# Antibody Fv design against a Kosmotoga PIN domain-like protein

The target is a nucleic acid-binding, PIN domain-like protein from Kosmotoga.

Target sequence: MFILDNTVLSNFFTIQNIDLLSKILENNVIVPSFVRDEFYMTKRHSEVSLPFPLQEIESSNFELFKRSFYASSYRGLHDGEISCIYLAAIKYVNSTILTDDKLARKYCKDFGIEVHGSVYILALGVIKNLITESCAELYLAKMKQKGFWLNENITVSAVLKNIKLKK

Starting Fv, with heavy chain (HC) and light chain (LC) each numbered sequentially: VH: QVQLVQSGAEVKKPGASVKVSCKASGYNLDDLAIHWVRQAPGQRLEWMGDINLDNGFTGYNQKFKGRVTITRDTSASTAYMELSSLRSEDTAVYYCARNDKFAFDSWGQGTLVTVSS VL: DIVMTQSPLSLPVTPGEPASISCRSRQSLQVENYPTLVAWYLQKPGQSPQLLIYKASNRFSGVPDRFSGSGSGTDFTLKISRVEAEDVGVYYCFQLQFLPLTFGGGTKLEIK

Predicted starting complex, target first:
Amino acid sequence: MFILDNTVLSNFFTIQNIDLLSKILENNVIVPSFVRDEFYMTKRHSEVSLPFPLQEIESSNFELFKRSFYASSYRGLHDGEISCIYLAAIKYVNSTILTDDKLARKYCKDFGIEVHGSVYILALGVIKNLITESCAELYLAKMKQKGFWLNENITVSAVLKNIKLKK
Amino acid sequence: QVQLVQSGAEVKKPGASVKVSCKASGYNLDDLAIHWVRQAPGQRLEWMGDINLDNGFTGYNQKFKGRVTITRDTSASTAYMELSSLRSEDTAVYYCARNDKFAFDSWGQGTLVTVSS
Amino acid sequence: DIVMTQSPLSLPVTPGEPASISCRSRQSLQVENYPTLVAWYLQKPGQSPQLLIYKASNRFSGVPDRFSGSGSGTDFTLKISRVEAEDVGVYYCFQLQFLPLTFGGGTKLEIK
Repeated sequence: MFILDNTVLSNFFTIQNIDLLSKILENNVIVPSFVRDEFYMTKRHSEVSLPFPLQEIESSNFELFKRSFYASSYRGLHDGEISCIYLAAIKYVNSTILTDDKLARKYCKDFGIEVHGSVYILALGVIKNLITESCAELYLAKMKQKGFWLNENITVSAVLKNIKLKK
Repeated sequence: QVQLVQSGAEVKKPGASVKVSCKASGYNLDDLAIHWVRQAPGQRLEWMGDINLDNGFTGYNQKFKGRVTITRDTSASTAYMELSSLRSEDTAVYYCARNDKFAFDSWGQGTLVTVSS
Repeated sequence: DIVMTQSPLSLPVTPGEPASISCRSRQSLQVENYPTLVAWYLQKPGQSPQLLIYKASNRFSGVPDRFSGSGSGTDFTLKISRVEAEDVGVYYCFQLQFLPLTFGGGTKLEIK
């Protein structure tokens, strides 16, 4: 099960290819309601219907989790990211969170939650023969051009190498 | 292992402000959360607030709302706590502490702030 | 605010004997699939607090194995199996589960 954060949705909106995101992840993906709400706060995003199942978040249990969450070193996470973590911790144990947020990824690493970002998704598209490696690098370049910030050394090729080495 | 070193003792008059510094050094300084805790003579420890040194986000105990300001200097790995409109009951030792996600595992040496007329 | 109530306030102990300190929160600190963030500190005279126990029951690195923590929900206990002279000071429980973060009132351990 993949749980999508707004950073990934925004990146695939930027390349005008949410359908590719859907094809790469297939039918094994959900979007938390807080993430959908965050995505549609951007006026241009209203032009797109998200093709993913929505997961409503029960607010009293979420608010309790959120209060304990802020008592930790992870202050600065937004409700979208926290809702992804909540679902992975409470409802969909062993799920993978897809986010580009540095602090959210640190939380996942520290608590043993599997986490990946947009570059991993592009690499997965190459592995699944949905896009070529060169096409994936062009998509990444377009994301960076529109404000997606990464460490300068991260490429689709490097992530592909890491995935293949871990087999 | 993180080490926390605080600025020296201060004597202030009622109505003044005090700013205490807390410099972090050692290993694993990334994503540090620095908390401020005070202890009046013979009293329990009291949490004042915190800051994440990496992103600058703060949280405050509502008891101190409007009087405490916590800031940082990322280039110096230093947090600051400023308490304004000082009163005699603010006389205390002020500690900074590192939260490693589960507990305050490292504490500064403490800074005595004395408020007297 | 989650009040943390310690007992006893003062604990005179003969060296070599066990000691037990209780801490009770007014509200449950349990969050499903999340660690229970309760810590125990010793503050020796004239010193900063030092961490003994974290996550209710985990002994911090370098802490002697005579110290142990237990409990869940609302009730937490620190035990010292054999008190030594160096253990003198004030013991505090501390919850980091919910804002604002709160300390117990302290338990002064003394040698008889």

All structures and binding effects here are predictions from modelled interfaces, not measurements.

## 1. LC L101P

LC Leu101 in CDR-L3 becomes proline. The parent, here the starting Fv, cannot be placed reliably on the target, so the leucine has no known partner. L101P is likely a setback, and the placement stays uncertain. Proline restricts the backbone and removes an amide hydrogen, which this loop may tolerate poorly.

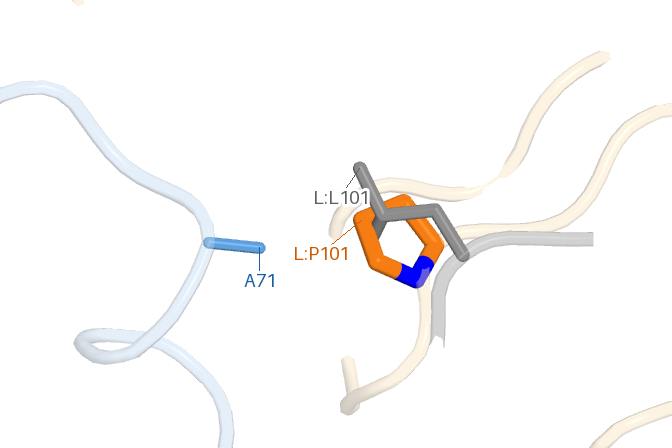
LC L101P with target Ala71, showing the old side chain in gray, the new in orange and target residues in blue. The close-ups each come from a single predicted structure, whose polar contacts are dashed; the discussion ignores those that don't recur across predictions.

## 2. LC L96A

LC Leu96, also in CDR-L3 and without assignable contacts, shrinks to alanine. Applied to the parent, L96A yields a looser predicted binder. No dependable binding mode emerges, though the lost bulk may have supported the loop.

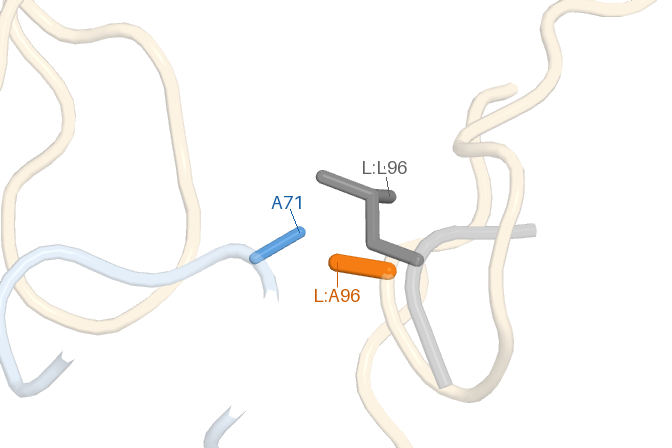
LC L96A with target Ala71.

## 3. LC L96M/F98V

The binder is altered by L96M/F98V, which puts a flexible methionine and a small, branched valine at two CDR-L3 positions with unknown partners. Its modelled grip on the target loosens. The complex remains ill-defined, and the two effects cannot be separated.

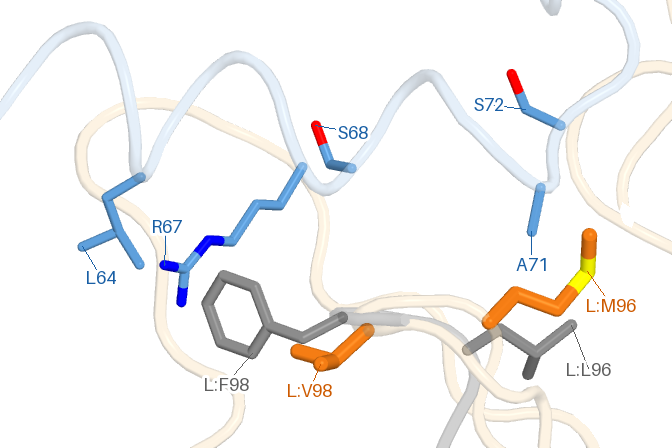
LC L96M/F98V with target Leu64, Arg67, Ser68, Ala71 and Ser72.

## 4. HC N52R/LC L99T

HC Asn52 in CDR-H2 becomes a long, positive arginine, and LC Leu99 in CDR-L3 a small, polar threonine. Neither original residue has an established contact. The model reports impaired binding for the pair. With the orientation still unresolved, either mutation could be responsible.

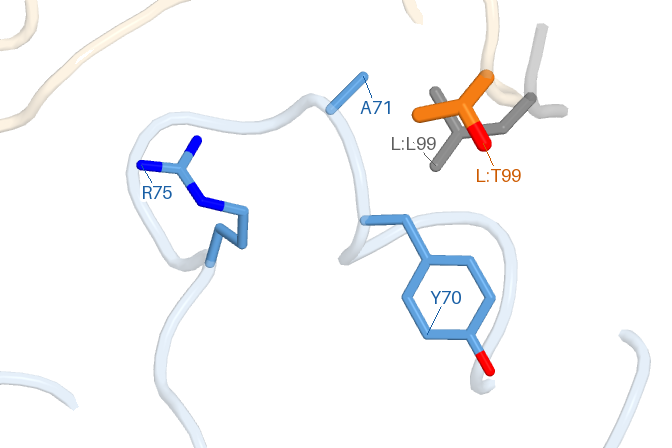
LC L99T with target Tyr70, Ala71 and Arg75.

## 5. LC L99G

LC Leu99, still without a known partner, loses its side chain entirely. Checked in silico, L99G looks like a downgrade and gives no trustworthy placement. Glycine removes hydrophobic surface and frees the backbone, either of which could be costly.

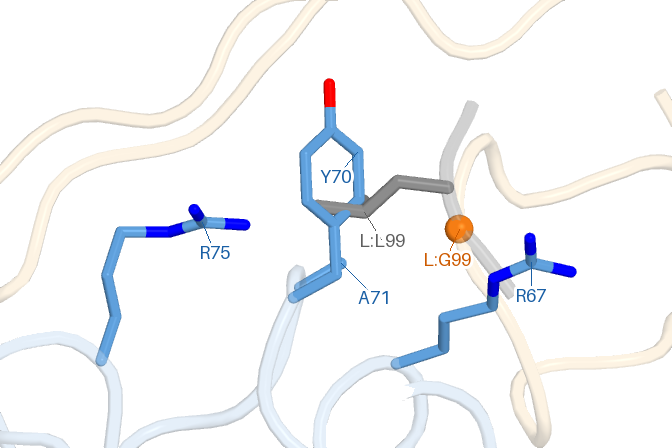
LC L99G with target Arg67, Tyr70, Ala71 and Arg75.

## 6. LC L99W/L101N

Two CDR-L3 leucines with no assignable contacts change together, to a bulky tryptophan and a polar asparagine. Following L99W/L101N, predicted binding is reduced, and the Fv again fails to settle. Smaller and larger replacements for LC Leu99 have now both appeared in losing variants, though only glycine is tested alone.

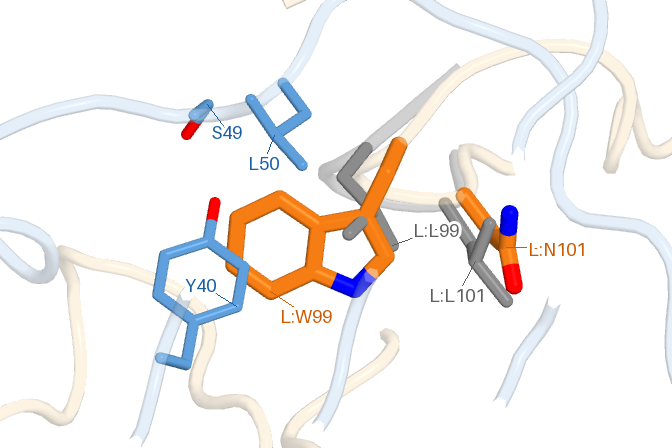
LC L99W/L101N with target Tyr40, Ser49 and Leu50, the old binder overlaid on the new pose.

## 7. LC L101D

Aspartate brings a negative charge to LC Leu101, whose contacts remain unknown. L101D is likely a step backward, with no reliable complex to inspect. Since proline also fares poorly, the loss of leucine's shape and hydrophobic bulk may be the common cause.

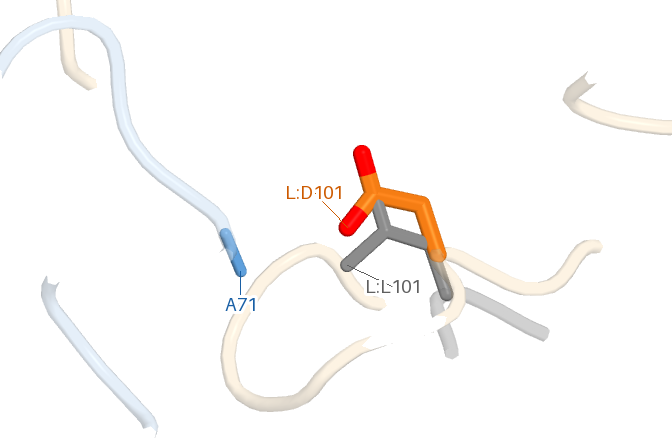
LC L101D with target Ala71.

## 8. HC D50E

HC Asp50 in CDR-H2, with no defined partner in the parent, keeps its charge and lengthens by one methylene. D50E yields a weaker binder in the model. The geometry is too uncertain to say why, but preserving charge is evidently not enough.

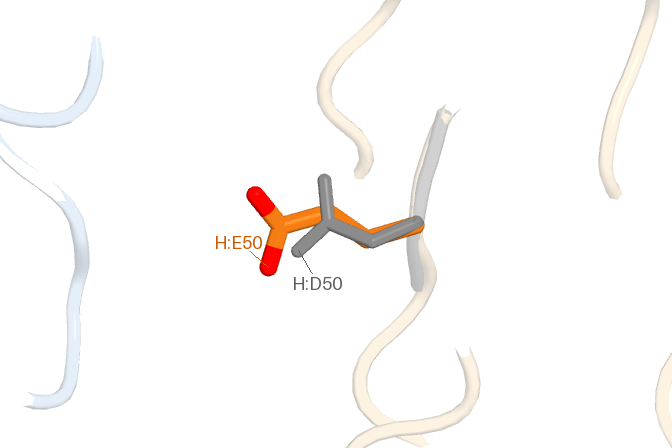
HC D50E with the old binder overlaid on the new pose and no target residue near enough to draw.

## 9. HC N99G

The binder is altered by N99G, removing a polar CDR-H3 side chain that has no established contact. Its predicted hold on the target slackens. The binding mode stays undetermined, and added loop flexibility is only a possible explanation.

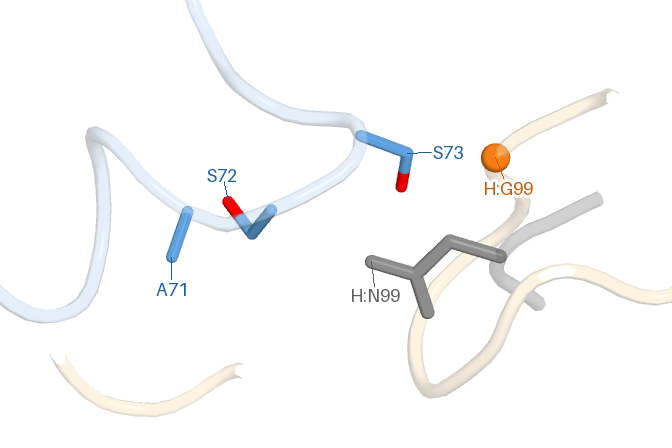
HC N99G with target Ala71, Ser72 and Ser73.

## 10. LC V31T/L101Y

LC Val31 in CDR-L1 becomes the similarly shaped but polar threonine, while LC Leu101 becomes aromatic. Neither has a known partner in the parent. The model indicates impaired binding for V31T/L101Y and again finds no firm placement. The result fits a preference for LC Leu101, although the threonine could equally be the cause.

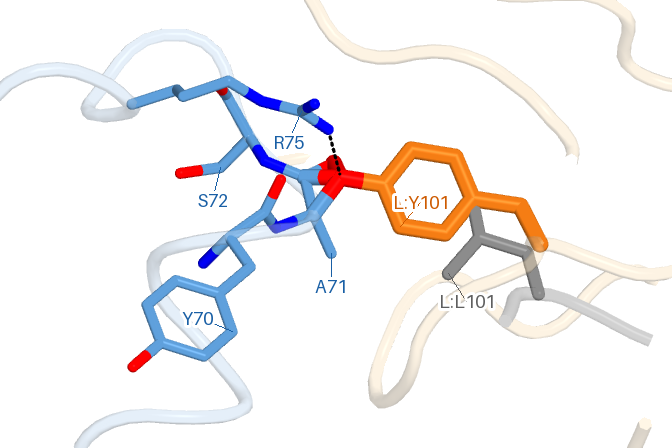
LC L101Y with target Tyr70, Ala71, Ser72 and Arg75.

## 11. HC N52R/LC V31I

Arginine again replaces HC Asn52, this time with LC Val31 enlarged to isoleucine. Neither parent residue has assignable contacts. Checked in silico, the pair looks like a large upgrade, and it becomes the parent.

The Fv now adopts a defined position. HC Arg52 lies against Ser73 and Tyr74 in a target loop, despite the nearby positive charge of target Lys106. LC Ile31 meets Leu64 on a target helix. Arginine's reach and isoleucine's extra hydrophobic surface may anchor separate parts of the site. Neither is tested alone, and the loss in variant 4 shows that this arginine does not guarantee a gain.

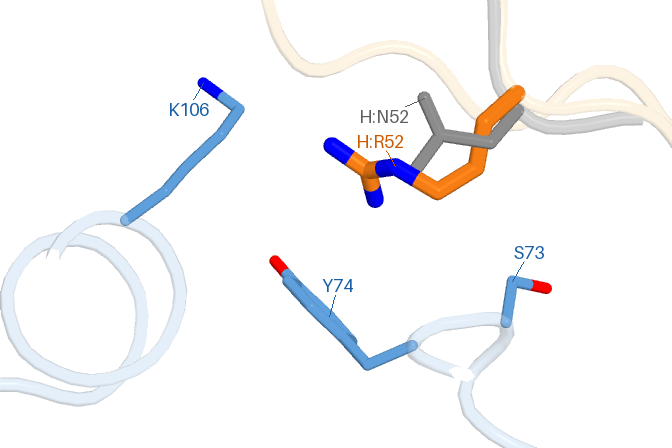
HC N52R with target Ser73, Tyr74 and Lys106, the old binder overlaid on the new pose.

## 12. HC F102Y

HC Phe102 in CDR-H3 rests against target Phe111, and the mutation adds a hydroxyl to its ring. Following F102Y, predicted binding is enhanced, so this variant becomes the parent.

HC Tyr102 keeps the aromatic contact. Elsewhere, HC Asp54 now lies against target Lys106, and LC Glu32 gains a backbone hydrogen bond with target Asn61. The hydroxyl has no identified partner, so the benefit may come from a subtle reseating of the Fv.

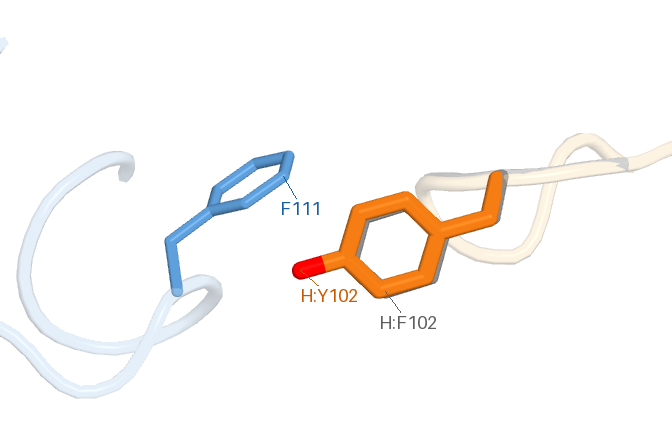
HC F102Y with target Phe111.

## 13. HC D100H

Histidine replaces HC Asp100, a CDR-H3 residue that makes no consistent contact with the target. D100H is likely a setback, and the parent is kept.

The histidine does not engage the target either, but other contacts change. HC His35 hydrogen-bonds to target Ser73, HC Asn55 to the backbone of target Arg75, and HC Lys101 leans on target Asp110. Both contacts gained in variant 12 disappear. This exchange does not clearly explain the loss, but the aspartate may help shape CDR-H3.

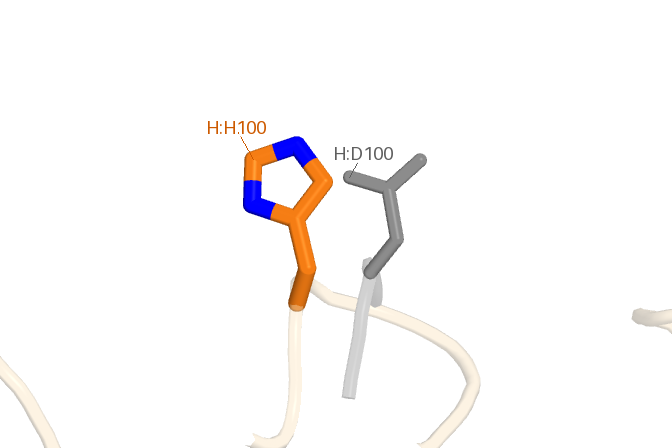
HC D100H, with no target residue near enough to draw.

## 14. HC D31N/F57Y

HC Asp31 in CDR-H1 forms a salt bridge with target Lys106 while sitting near the like-charged target Asp110. HC Phe57 in CDR-H2 covers target Arg75 and Gly76. Applied to the parent, D31N/F57Y yields a far looser predicted binder.

The Fv can no longer be placed reliably. Asparagine would relieve any repulsion from target Asp110 but forfeit the salt bridge, and tyrosine's hydroxyl may crowd the target loop. Either mutation, or both, could account for the damage.

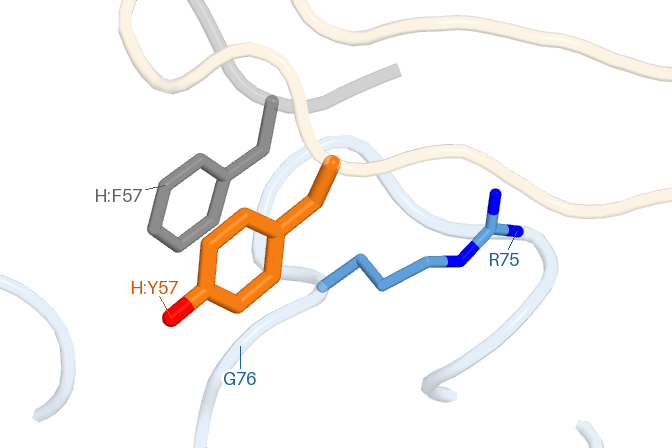
HC F57Y with target Arg75 and Gly76.

## 15. LC L37H

The binder is altered by L37H at a CDR-L1 leucine that only grazes target Ser68. Its modelled grip is thereby loosened, and the parent stands.

LC His37 meets target Tyr70 as the Fv shifts. HC His35 reaches target Phe69, while HC Arg52 trades target Ser73 for Tyr107 and a salt bridge with Asp110. The hydrogen bond from HC Asp50 to target Ser73 is lost, as is the contact between HC Tyr102 and target Phe111. The new interactions apparently fail to make up for those given up.

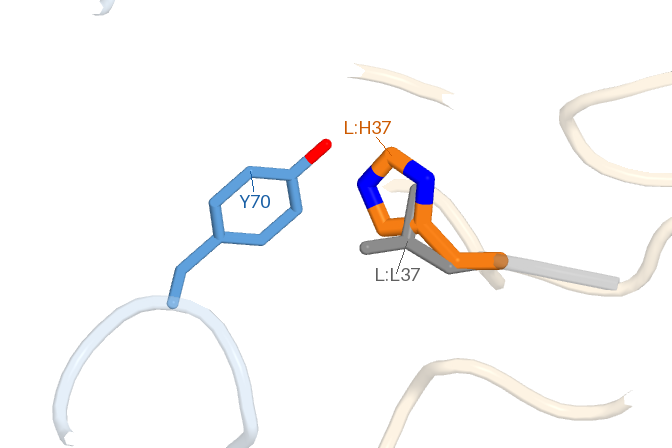
LC L37H with target Tyr70, the old binder overlaid on the new pose.

## The best design and what the target wants

The best design is variant 12, carrying HC N52R/F102Y and LC V31I. Its predicted binding is far better than the starting Fv's, with moderate confidence in the interface.

Final sequence: VH: QVQLVQSGAEVKKPGASVKVSCKASGYNLDDLAIHWVRQAPGQRLEWMGDIRLDNGFTGYNQKFKGRVTITRDTSASTAYMELSSLRSEDTAVYYCARNDKYAFDSWGQGTLVTVSS VL: DIVMTQSPLSLPVTPGEPASISCRSRQSLQIENYPTLVAWYLQKPGQSPQLLIYKASNRFSGVPDRFSGSGSGTDFTLKISRVEAEDVGVYYCFQLQFLPLTFGGGTKLEIK

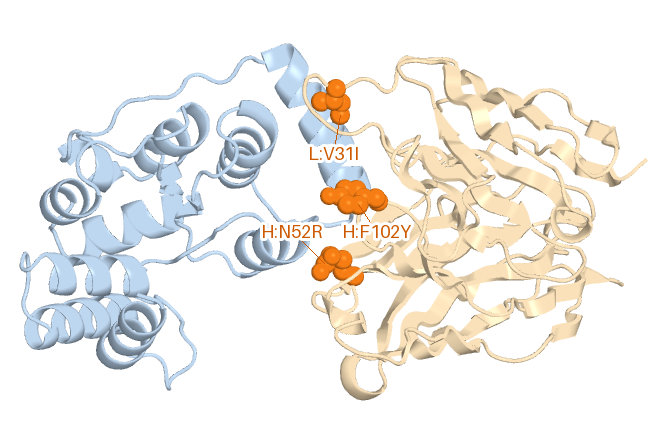
The final complex, with the target in pale blue, the binder in pale orange and side chains that differ from the start as orange spheres.

The predictions favor hydrophobic LC side chains along the target's helices. LC Ile31 and Phe98 share target Leu64, with the phenylalanine also contacting target Arg67 and Ser68. LC Tyr34 covers target Phe65 and Ile90, and LC Leu99 meets target Ala71. Backbone hydrogen bonds link LC Glu32 to target Asn61 and LC Gln97 to target Ser68.

On the HC, they favor acids facing the target's basic residues. HC Asp31 and Asp54 pair with target Lys106, while HC Asp50 pairs with target Arg75 and hydrogen-bonds to target Ser73. The long HC Arg52 and aromatic HC Phe57 cover the target loop from Ser73 to Gly76. Target Phe111 takes an aromatic partner at HC 102, preferably tyrosine, alongside HC Lys101, which also hydrogen-bonds to the backbone of target Asp110.

The modelled results argue against changing HC Asp31 and Phe57 together, and against histidine at HC 100 or LC 37, where new contacts come at the expense of existing ones. They also discourage replacing the CDR-L3 leucines, lengthening HC Asp50 or trimming HC Asn99, although that evidence is weaker because it comes from complexes with no reliable geometry.